A phenylalanine sits in a loop of 3-dehydroquinate dehydratase, between a strand and a helix, at the site considered here. The target is this enzyme, or possibly one domain of it, from the Terrabacteria group. Nothing here is measured: every structure and every effect on binding is a computational prediction.

Target sequence: MTRILVLNGPNINILGRRNPGIYGVRTLDEVNRAISEKADTLGVDVSFYQSNLEGELIDRIQQSWGNIDGIVVNPGALTHYGYSLKDALIDAAVPVIEVHLGNIHAREEWRRHSVVADIARGQIAGFGWRSYTSAIEIIAGIIEEESFL

Starting minibinder, 83 residues: DVYDKVEEFIIPAGYFLYHLGFNIRSVSARPLDESTLVVEVVAPDNEEFRRYIEDYAASSPEVASLEEEEEGDRRIYRVYFRR

Modelled complex:
Amino acid sequence: MTRILVLNGPNINILGRRNPGIYGVRTLDEVNRAISEKADTLGVDVSFYQSNLEGELIDRIQQSWGNIDGIVVNPGALTHYGYSLKDALIDAAVPVIEVHLGNIHAREEWRRHSVVADIARGQIAGFGWRSYTSAIEIIAGIIEEESFL
Amino acid sequence: DVYDKVEEFIIPAGYFLYHLGFNIRSVSARPLDESTLVVEVVAPDNEEFRRYIEDYAASSPEVASLEEEEEGDRRIYRVYFRR
Repeated sequence: MTRILVLNGPNINILGRRNPGIYGVRTLDEVNRAISEKADTLGVDVSFYQSNLEGELIDRIQQSWGNIDGIVVNPGALTHYGYSLKDALIDAAVPVIEVHLGNIHAREEWRRHSVVADIARGQIAGFGWRSYTSAIEIIAGIIEEESFL
Repeated sequence: DVYDKVEEFIIPAGYFLYHLGFNIRSVSARPLDESTLVVEVVAPDNEEFRRYIEDYAASSPEVASLEEEEEGDRRIYRVYFRR
């Protein structure tokens, strides 16, 4: 069974209490529930981790070595400066899709740059919680295709 | 819901690029007005993917129009969905 780690960076723990025009009204638990429902329909296993601390995100990735097949990551603000997280994602040696709830390309110029984008299989932004469920479906298909190689 | 239709577009487009040996650079969405959602796809400049997007836009009743722009070694596709 395909195993996907859904990783969320700083400030994602307070979804539902942030600007709803950018982040929507759903809490992180409600978003994770939608992801789990999508994963169930696809027959994939998902696990969730969120931290405000880059080092904890790195540790969680390392703890997953050999036990996950892909990562869907919303790095939060680490998108723009989280080079240590980027290296941890590279070292995990599994497909990575980067997601954002809001459209980072429609905001300040510094938010448009992602240090993760060049090692990810793609970036999905601005679809709210559907950024995650779309990513889960795409990454599950990529993993399945690569298992036949 | 227009976002459900957008999801139905994004997933096959992602697979198409993957099968061509490319990664999608980004996909983003923004409301343009009460009747239109703009989905912006940034991808490598590739003729097969370009034809795929153009065929999708031409055959999909939920798509009002498609705009394309070259940007260096990439191509930007703006797909205008009816809300």

All mutations are in the binder. Each mutant is built from and compared with the working design, the best so far.

## Mutant 1: Asp4 and Glu7

The first helix takes glycine in place of Asp4 and lysine in place of Glu7. The starting design has no reliable pose, so their contacts are unknown. With both mutations, the binder likely ranks below the start. It also lacks a reliable pose, leaving the cause open.

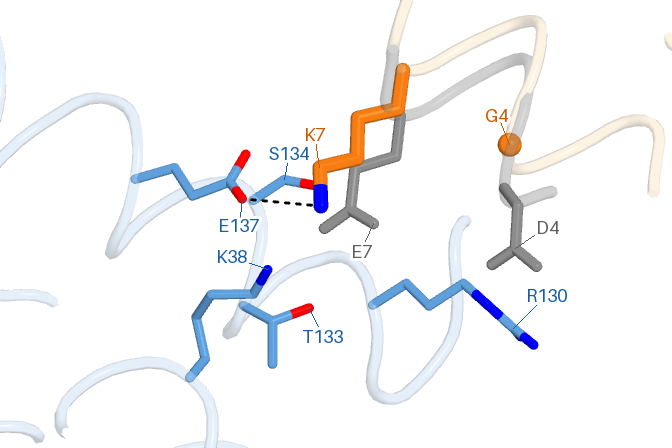
Glycine at 4 and lysine at 7 with target Lys38, Arg130 and Glu137, old side chains in gray, new ones in orange and target residues in blue. In every panel, a dashed line is a polar contact in that particular model; some don't hold up in repeat predictions, and the text doesn't count them.

## Mutant 2: Ile11

The same helix takes tyrosine in place of Ile11, whose contacts are also unknown. The binder is predicted to hold the target less firmly. The ring may be too bulky, but no dependable pose confirms this.

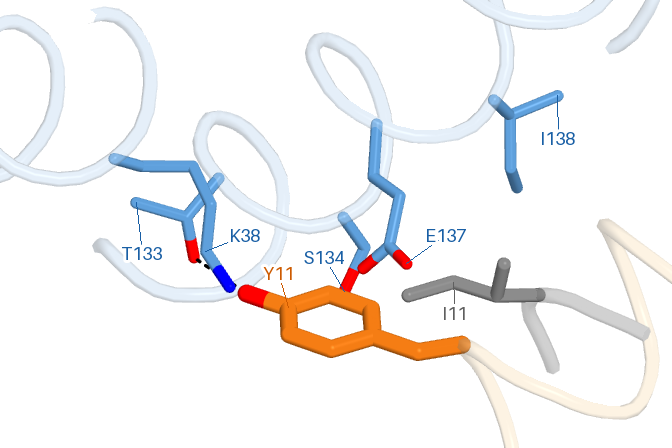
Tyrosine at 11 with target Ser134, Glu137 and Ile138.

## Mutant 3: Arg30

The first strand takes glutamate in place of Arg30, which has no assignable partner. This mutant should bind more avidly and becomes the working design. A credible pose appears, with Glu30 hydrogen-bonded to target Asn103. The shorter, acidic side chain probably suits that amide better.

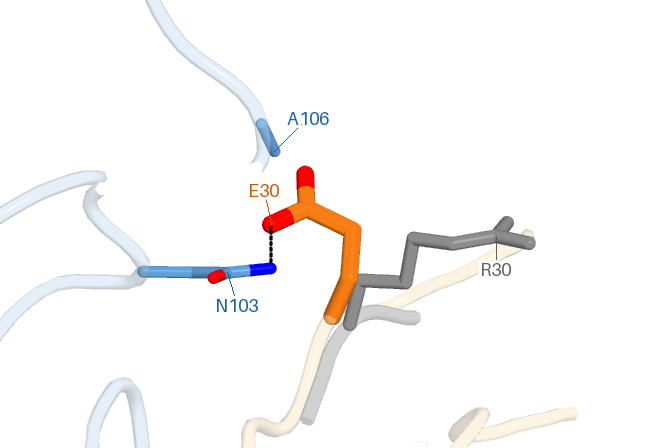
Glutamate at 30 with target Asn103 and Ala106.

## Mutant 4: Ile11 and Asn23

This mutant has valine in place of Ile11, which rests on target Ser134, Glu137 and Ile138, and glycine in place of Asn23, a loop residue against target Arg121. It likely ranks alongside the working design and is not kept. Val11 retains the same partners, Gly23 only grazes Arg121, and binder Glu7 nears the like-charged target Glu137. A smaller branched side chain seems tolerable at 11.

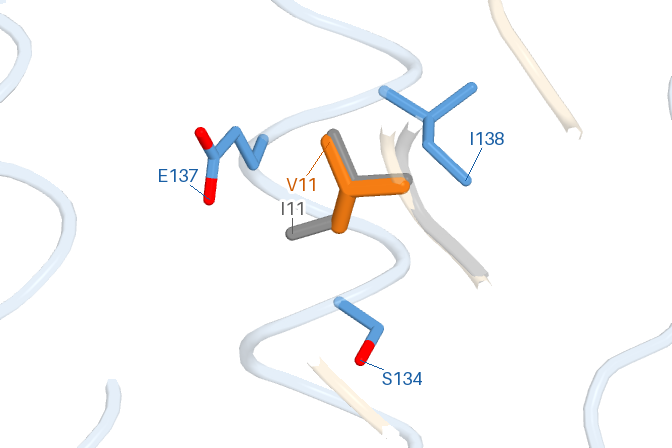
Valine at 11 with target Ser134, Glu137 and Ile138.

## Mutant 5: Glu8 and Ala29

The helix takes arginine in place of Glu8, which has no steady target contact, and the strand takes valine in place of Ala29, which bonds backbone to backbone with target Ala125 and touches target Phe127. The modelled hold is far firmer, and both mutations are carried forward.

Arg8 finds no steady partner, while Val29 keeps alanine's contacts. Binder Glu7 now meets Phe127 and lies near target Glu137, while binder Val27 and Val39 leave the ring. Valine favors strands and may fit the ring better, but neither mutation is tested alone.

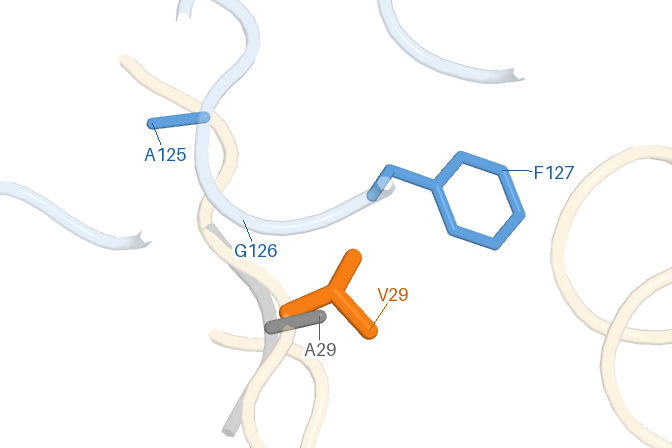
Valine at 29 with target Ala125, Gly126 and Phe127.

## Mutant 6: Tyr3 and Phe81

The mutations are histidine in place of Tyr3, which lies against target Phe127 and Arg130, and tyrosine in place of Phe81, a fourth-strand residue without steady target contact. This binder should bind far less avidly. His3 keeps the same partners and Tyr81 gains none, so contacts do not explain the drop.

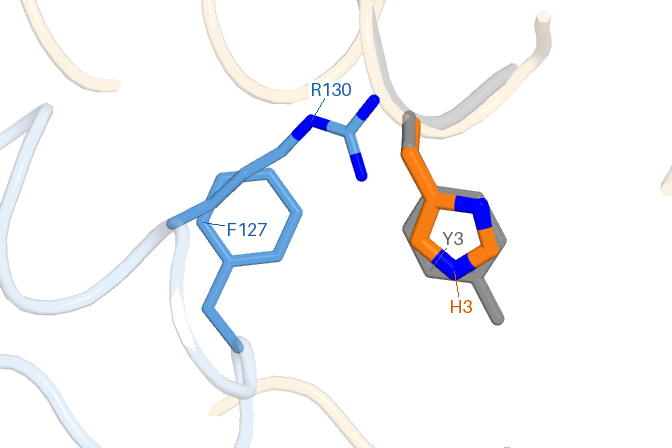
Histidine at 3 with target Phe127 and Arg130.

## Mutant 7: Ser28

The first strand takes isoleucine in place of Ser28, which brushes target Asn103, His105 and Ala125. The mutant likely ranks level with the working design, so serine stays. Ile28 packs against Asn103 and His105, but hydrocarbon on these polar side chains apparently earns little.

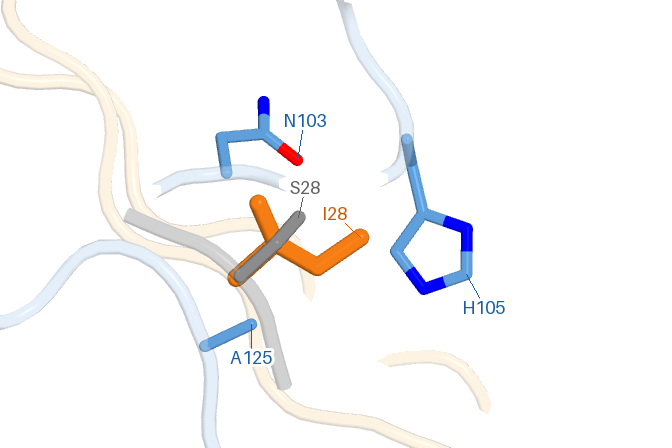
Isoleucine at 28 with target Asn103, His105 and Ala125.

## Mutant 8: Tyr18

The helix takes histidine in place of Tyr18, which leans on target Ile142 and Glu145. The predicted hold is far weaker. No reliable pose remains, perhaps because the smaller, more polar ring covers Ile142 poorly.

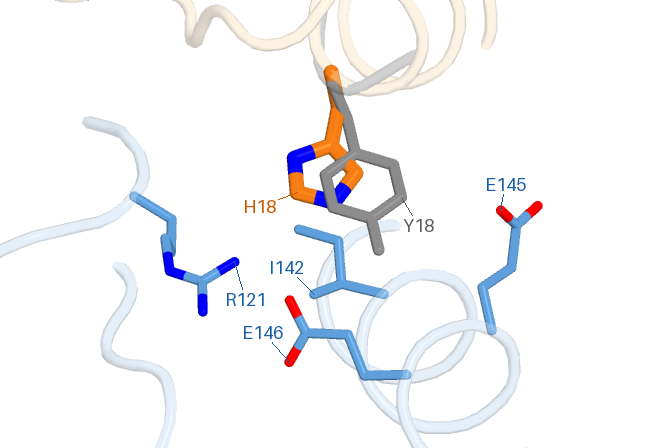
Histidine at 18, laid onto the earlier pose, with target Ile142, Glu145 and Glu146.

## Mutant 9: Asp4 and Glu7

This mutant has glutamate in place of Asp4 and methionine in place of Glu7. Asp4 forms a salt bridge with target Arg130; Glu7 forms one with target Lys38, touches Phe127 and sits near Glu137. Binding should be far less avid. The pose becomes uncertain. Methionine cannot pair with lysine and glutamate lengthens the reach at 4, so either could be responsible.

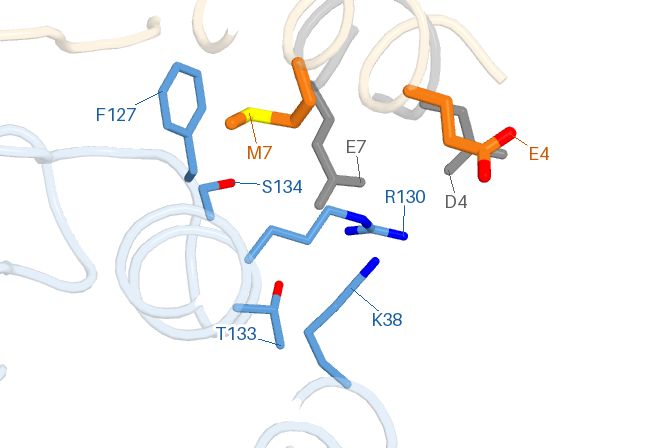
Glutamate at 4 and methionine at 7 with target Lys38, Phe127 and Arg130.

## Mutant 10: Ile11 and Val29

Here the binder has arginine in place of Ile11, which contacts target Ser134, Glu137 and Ile138, and leucine in place of Val29, which meets target Ala125 and Phe127. It likely ranks far below the working design. No dependable pose emerges. Both larger side chains may crowd the interface, and their effects cannot be separated.

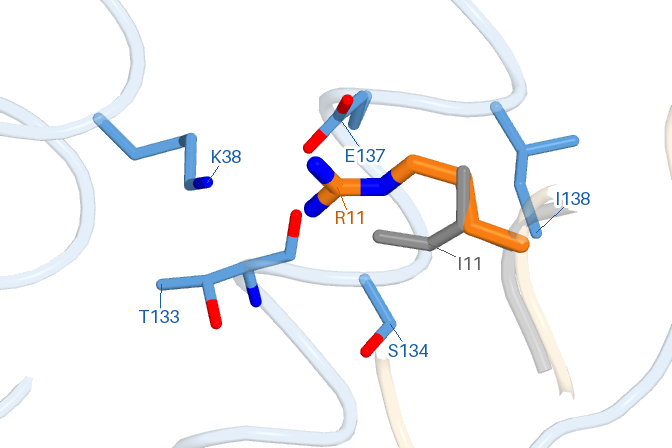
Arginine at 11, laid onto the earlier pose, with target Ser134, Glu137 and Ile138.

## Mutant 11: His19 and Val27

The helix takes arginine in place of His19, which hydrogen-bonds to target Glu145. The strand takes alanine in place of Val27, whose backbone pairs with target Gln123 and Ala125. The computed hold is much less firm. Arginine could in principle pair with Glu145, but there is no reliable pose to show it or to apportion the loss.

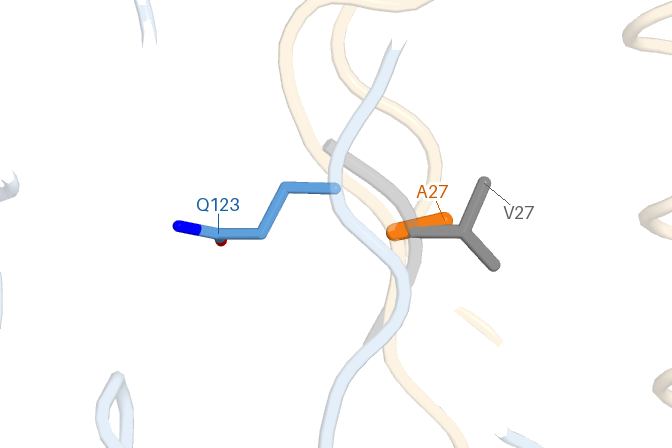
Alanine at 27, laid onto the earlier pose, with target Gln123.

## Mutant 12: Val29 and Glu30

The strand takes methionine in place of Val29, which meets target Ala125 and Phe127, and arginine in place of Glu30, the partner of target Asn103. This binder should bind far less avidly.

Met29 keeps valine's contacts and adds target Gly126, while Arg30 has no steady partner. Binder Tyr3 and Glu7 leave Phe127 as Val27 returns to it. Methionine may nudge the helix off the ring, though the restored arginine, already disfavored in mutant 3, could also explain the loss.

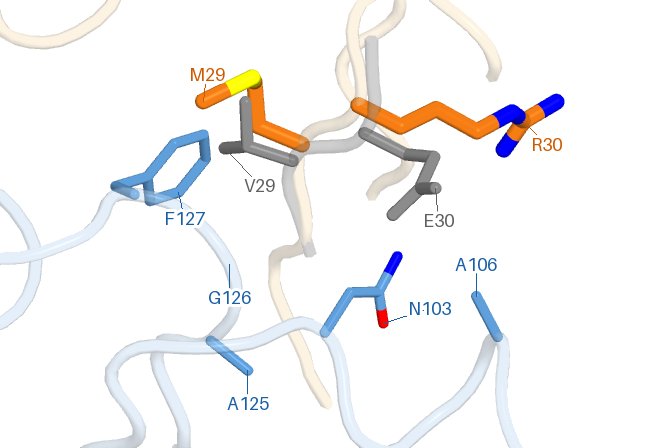
Methionine at 29 and arginine at 30 with target Asn103, Ala125 and Phe127.

## Mutant 13: Val27

Alanine in place of Val27 now comes alone, where the backbone pairs with target Gln123 and Ala125. The binder likely ranks far below the working design. The pose is again unreliable, so this mutation could account for mutant 11 by itself. Alanine can make the same backbone bonds, which suggests valine helps by holding the strand in shape.

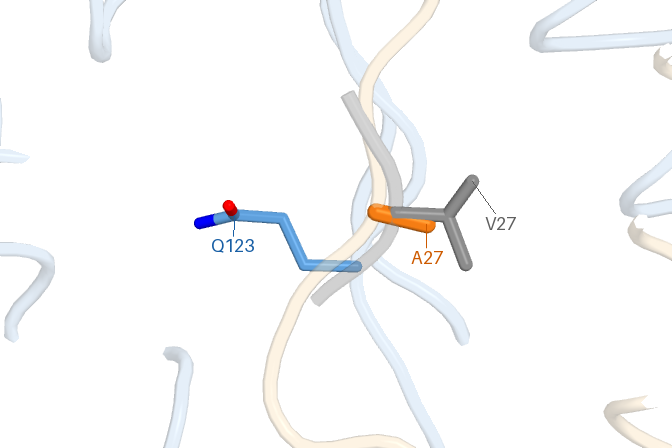
Alanine at 27, laid onto the earlier pose, with target Gln123.

## Mutant 14: Glu7

The helix takes isoleucine in place of Glu7, which pairs with target Lys38 and touches Phe127 close to Glu137. The binder is expected to hold the target far less firmly. No trustworthy pose remains. As with methionine here, losing the salt bridge may outweigh any relief from repulsion by Glu137.

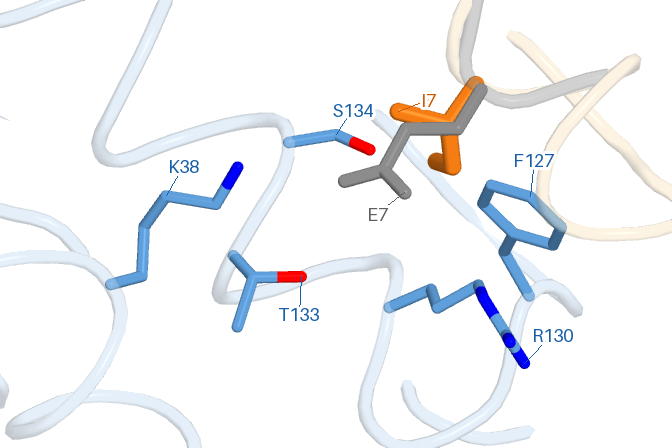
Isoleucine at 7, laid onto the earlier pose, with target Lys38, Phe127 and Arg130.

## Mutant 15: Val6

The helix takes isoleucine in place of Val6, which rests on target Phe127. This mutant should bind about as avidly as the working design and is set aside. Ile6 touches the same ring, and binder His19 gains packing against target Glu145. The extra carbon seems to fit without adding much.

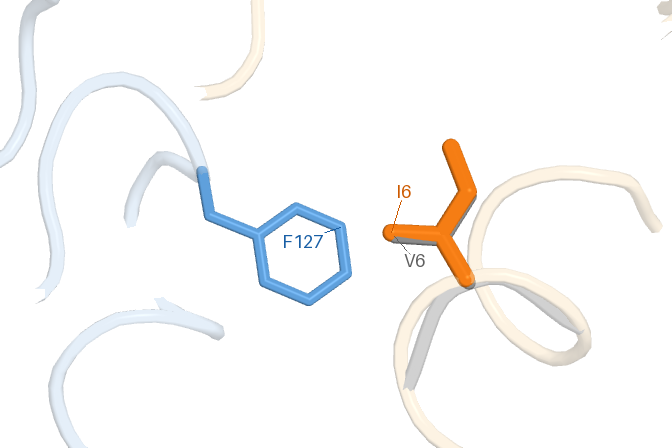
Isoleucine at 6 with target Phe127.

## Mutant 16: Gly14

The helix takes alanine in place of Gly14, which has no steady target contact. The binder likely ranks above the working design and replaces it. Ala14 reaches target Ile138, although binder Ile24 loses a backbone bond to target Arg121. The methyl group probably fills a small hydrophobic gap and steadies the helix.

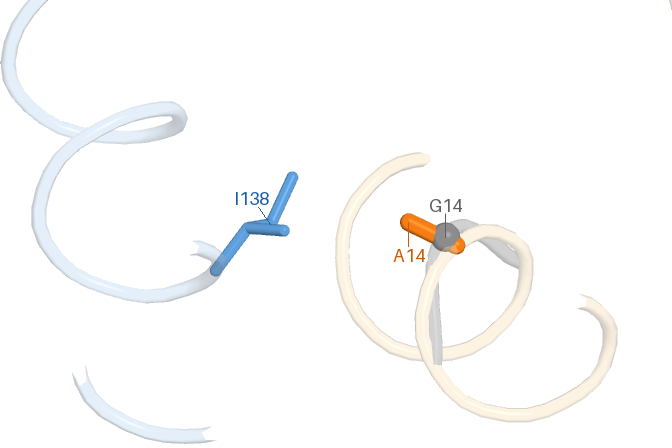
Alanine at 14 with target Ile138.

## Mutant 17: Val6 and Ile24

This mutant has isoleucine in place of Val6, against target Phe127, and methionine in place of Ile24, a loop residue grazing target Arg121, Gly122 and Gln123. Its predicted hold is firmer, and both mutations are kept.

Ile6 stays on the ring, while Met24 packs against Gly122 and restores the backbone bond to Arg121. Unbranched methionine may let the loop settle closer. It is the likelier contributor, since Ile6 alone changed little, though that was before Ala14 arrived.

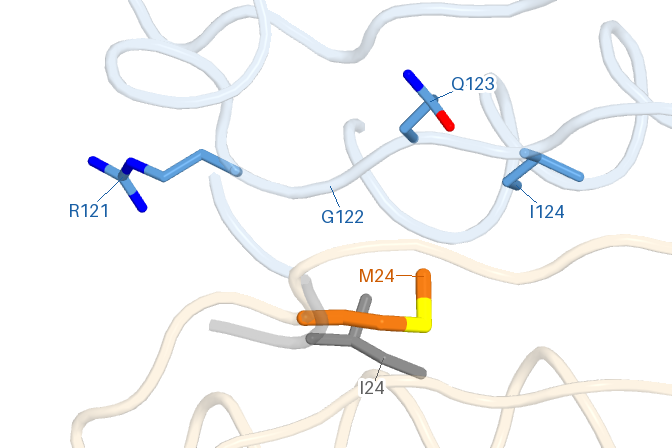
Methionine at 24 with target Arg121, Gly122 and Gln123.

## What the predictions favor

Mutant 17 is the best design overall, with a confidently modelled interface and far better predicted binding than the start. It carries Ile6, Arg8, Ala14, Met24, Val29 and Glu30.

Final sequence: DVYDKIERFIIPAAYFLYHLGFNMRSVSVEPLDESTLVVEVVAPDNEEFRRYIEDYAASSPEVASLEEEEEGDRRIYRVYFRR

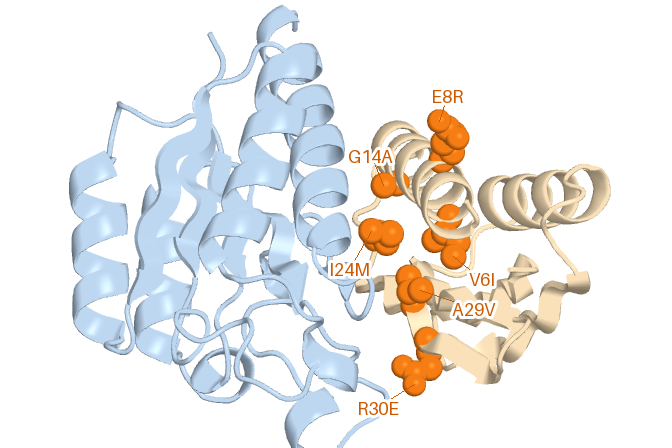
The final complex, with the target pale blue, the binder pale orange and side chains that differ from the start as orange spheres.

The predictions favor a binder strand paired with target Gln123 and Ala125, with valine at 27 and 29, flanked by methionine at 24 and glutamate at 30 for target Asn103. Binder Tyr3, Ile6, Glu7, Ile10 and Val29 gather around target Phe127.

Along the binder's helix, they favor a branched hydrophobic residue at 11, alanine at 14 and tyrosines at 15 and 18, covering target Ile138 and Ile142. Binder Asp4 pairs with target Arg130, His19 with Glu145 and Tyr18 with Glu146. Glutamate is preferred at 7, although its bridge to target Lys38 is absent from the final model.

Tyrosine at 11, histidine at 18, isoleucine at 7, alanine at 27 and arginine at 30 are each disfavored in single comparisons. Longer side chains at 29 and histidine at 3 also look best avoided, though that evidence comes only from paired mutations.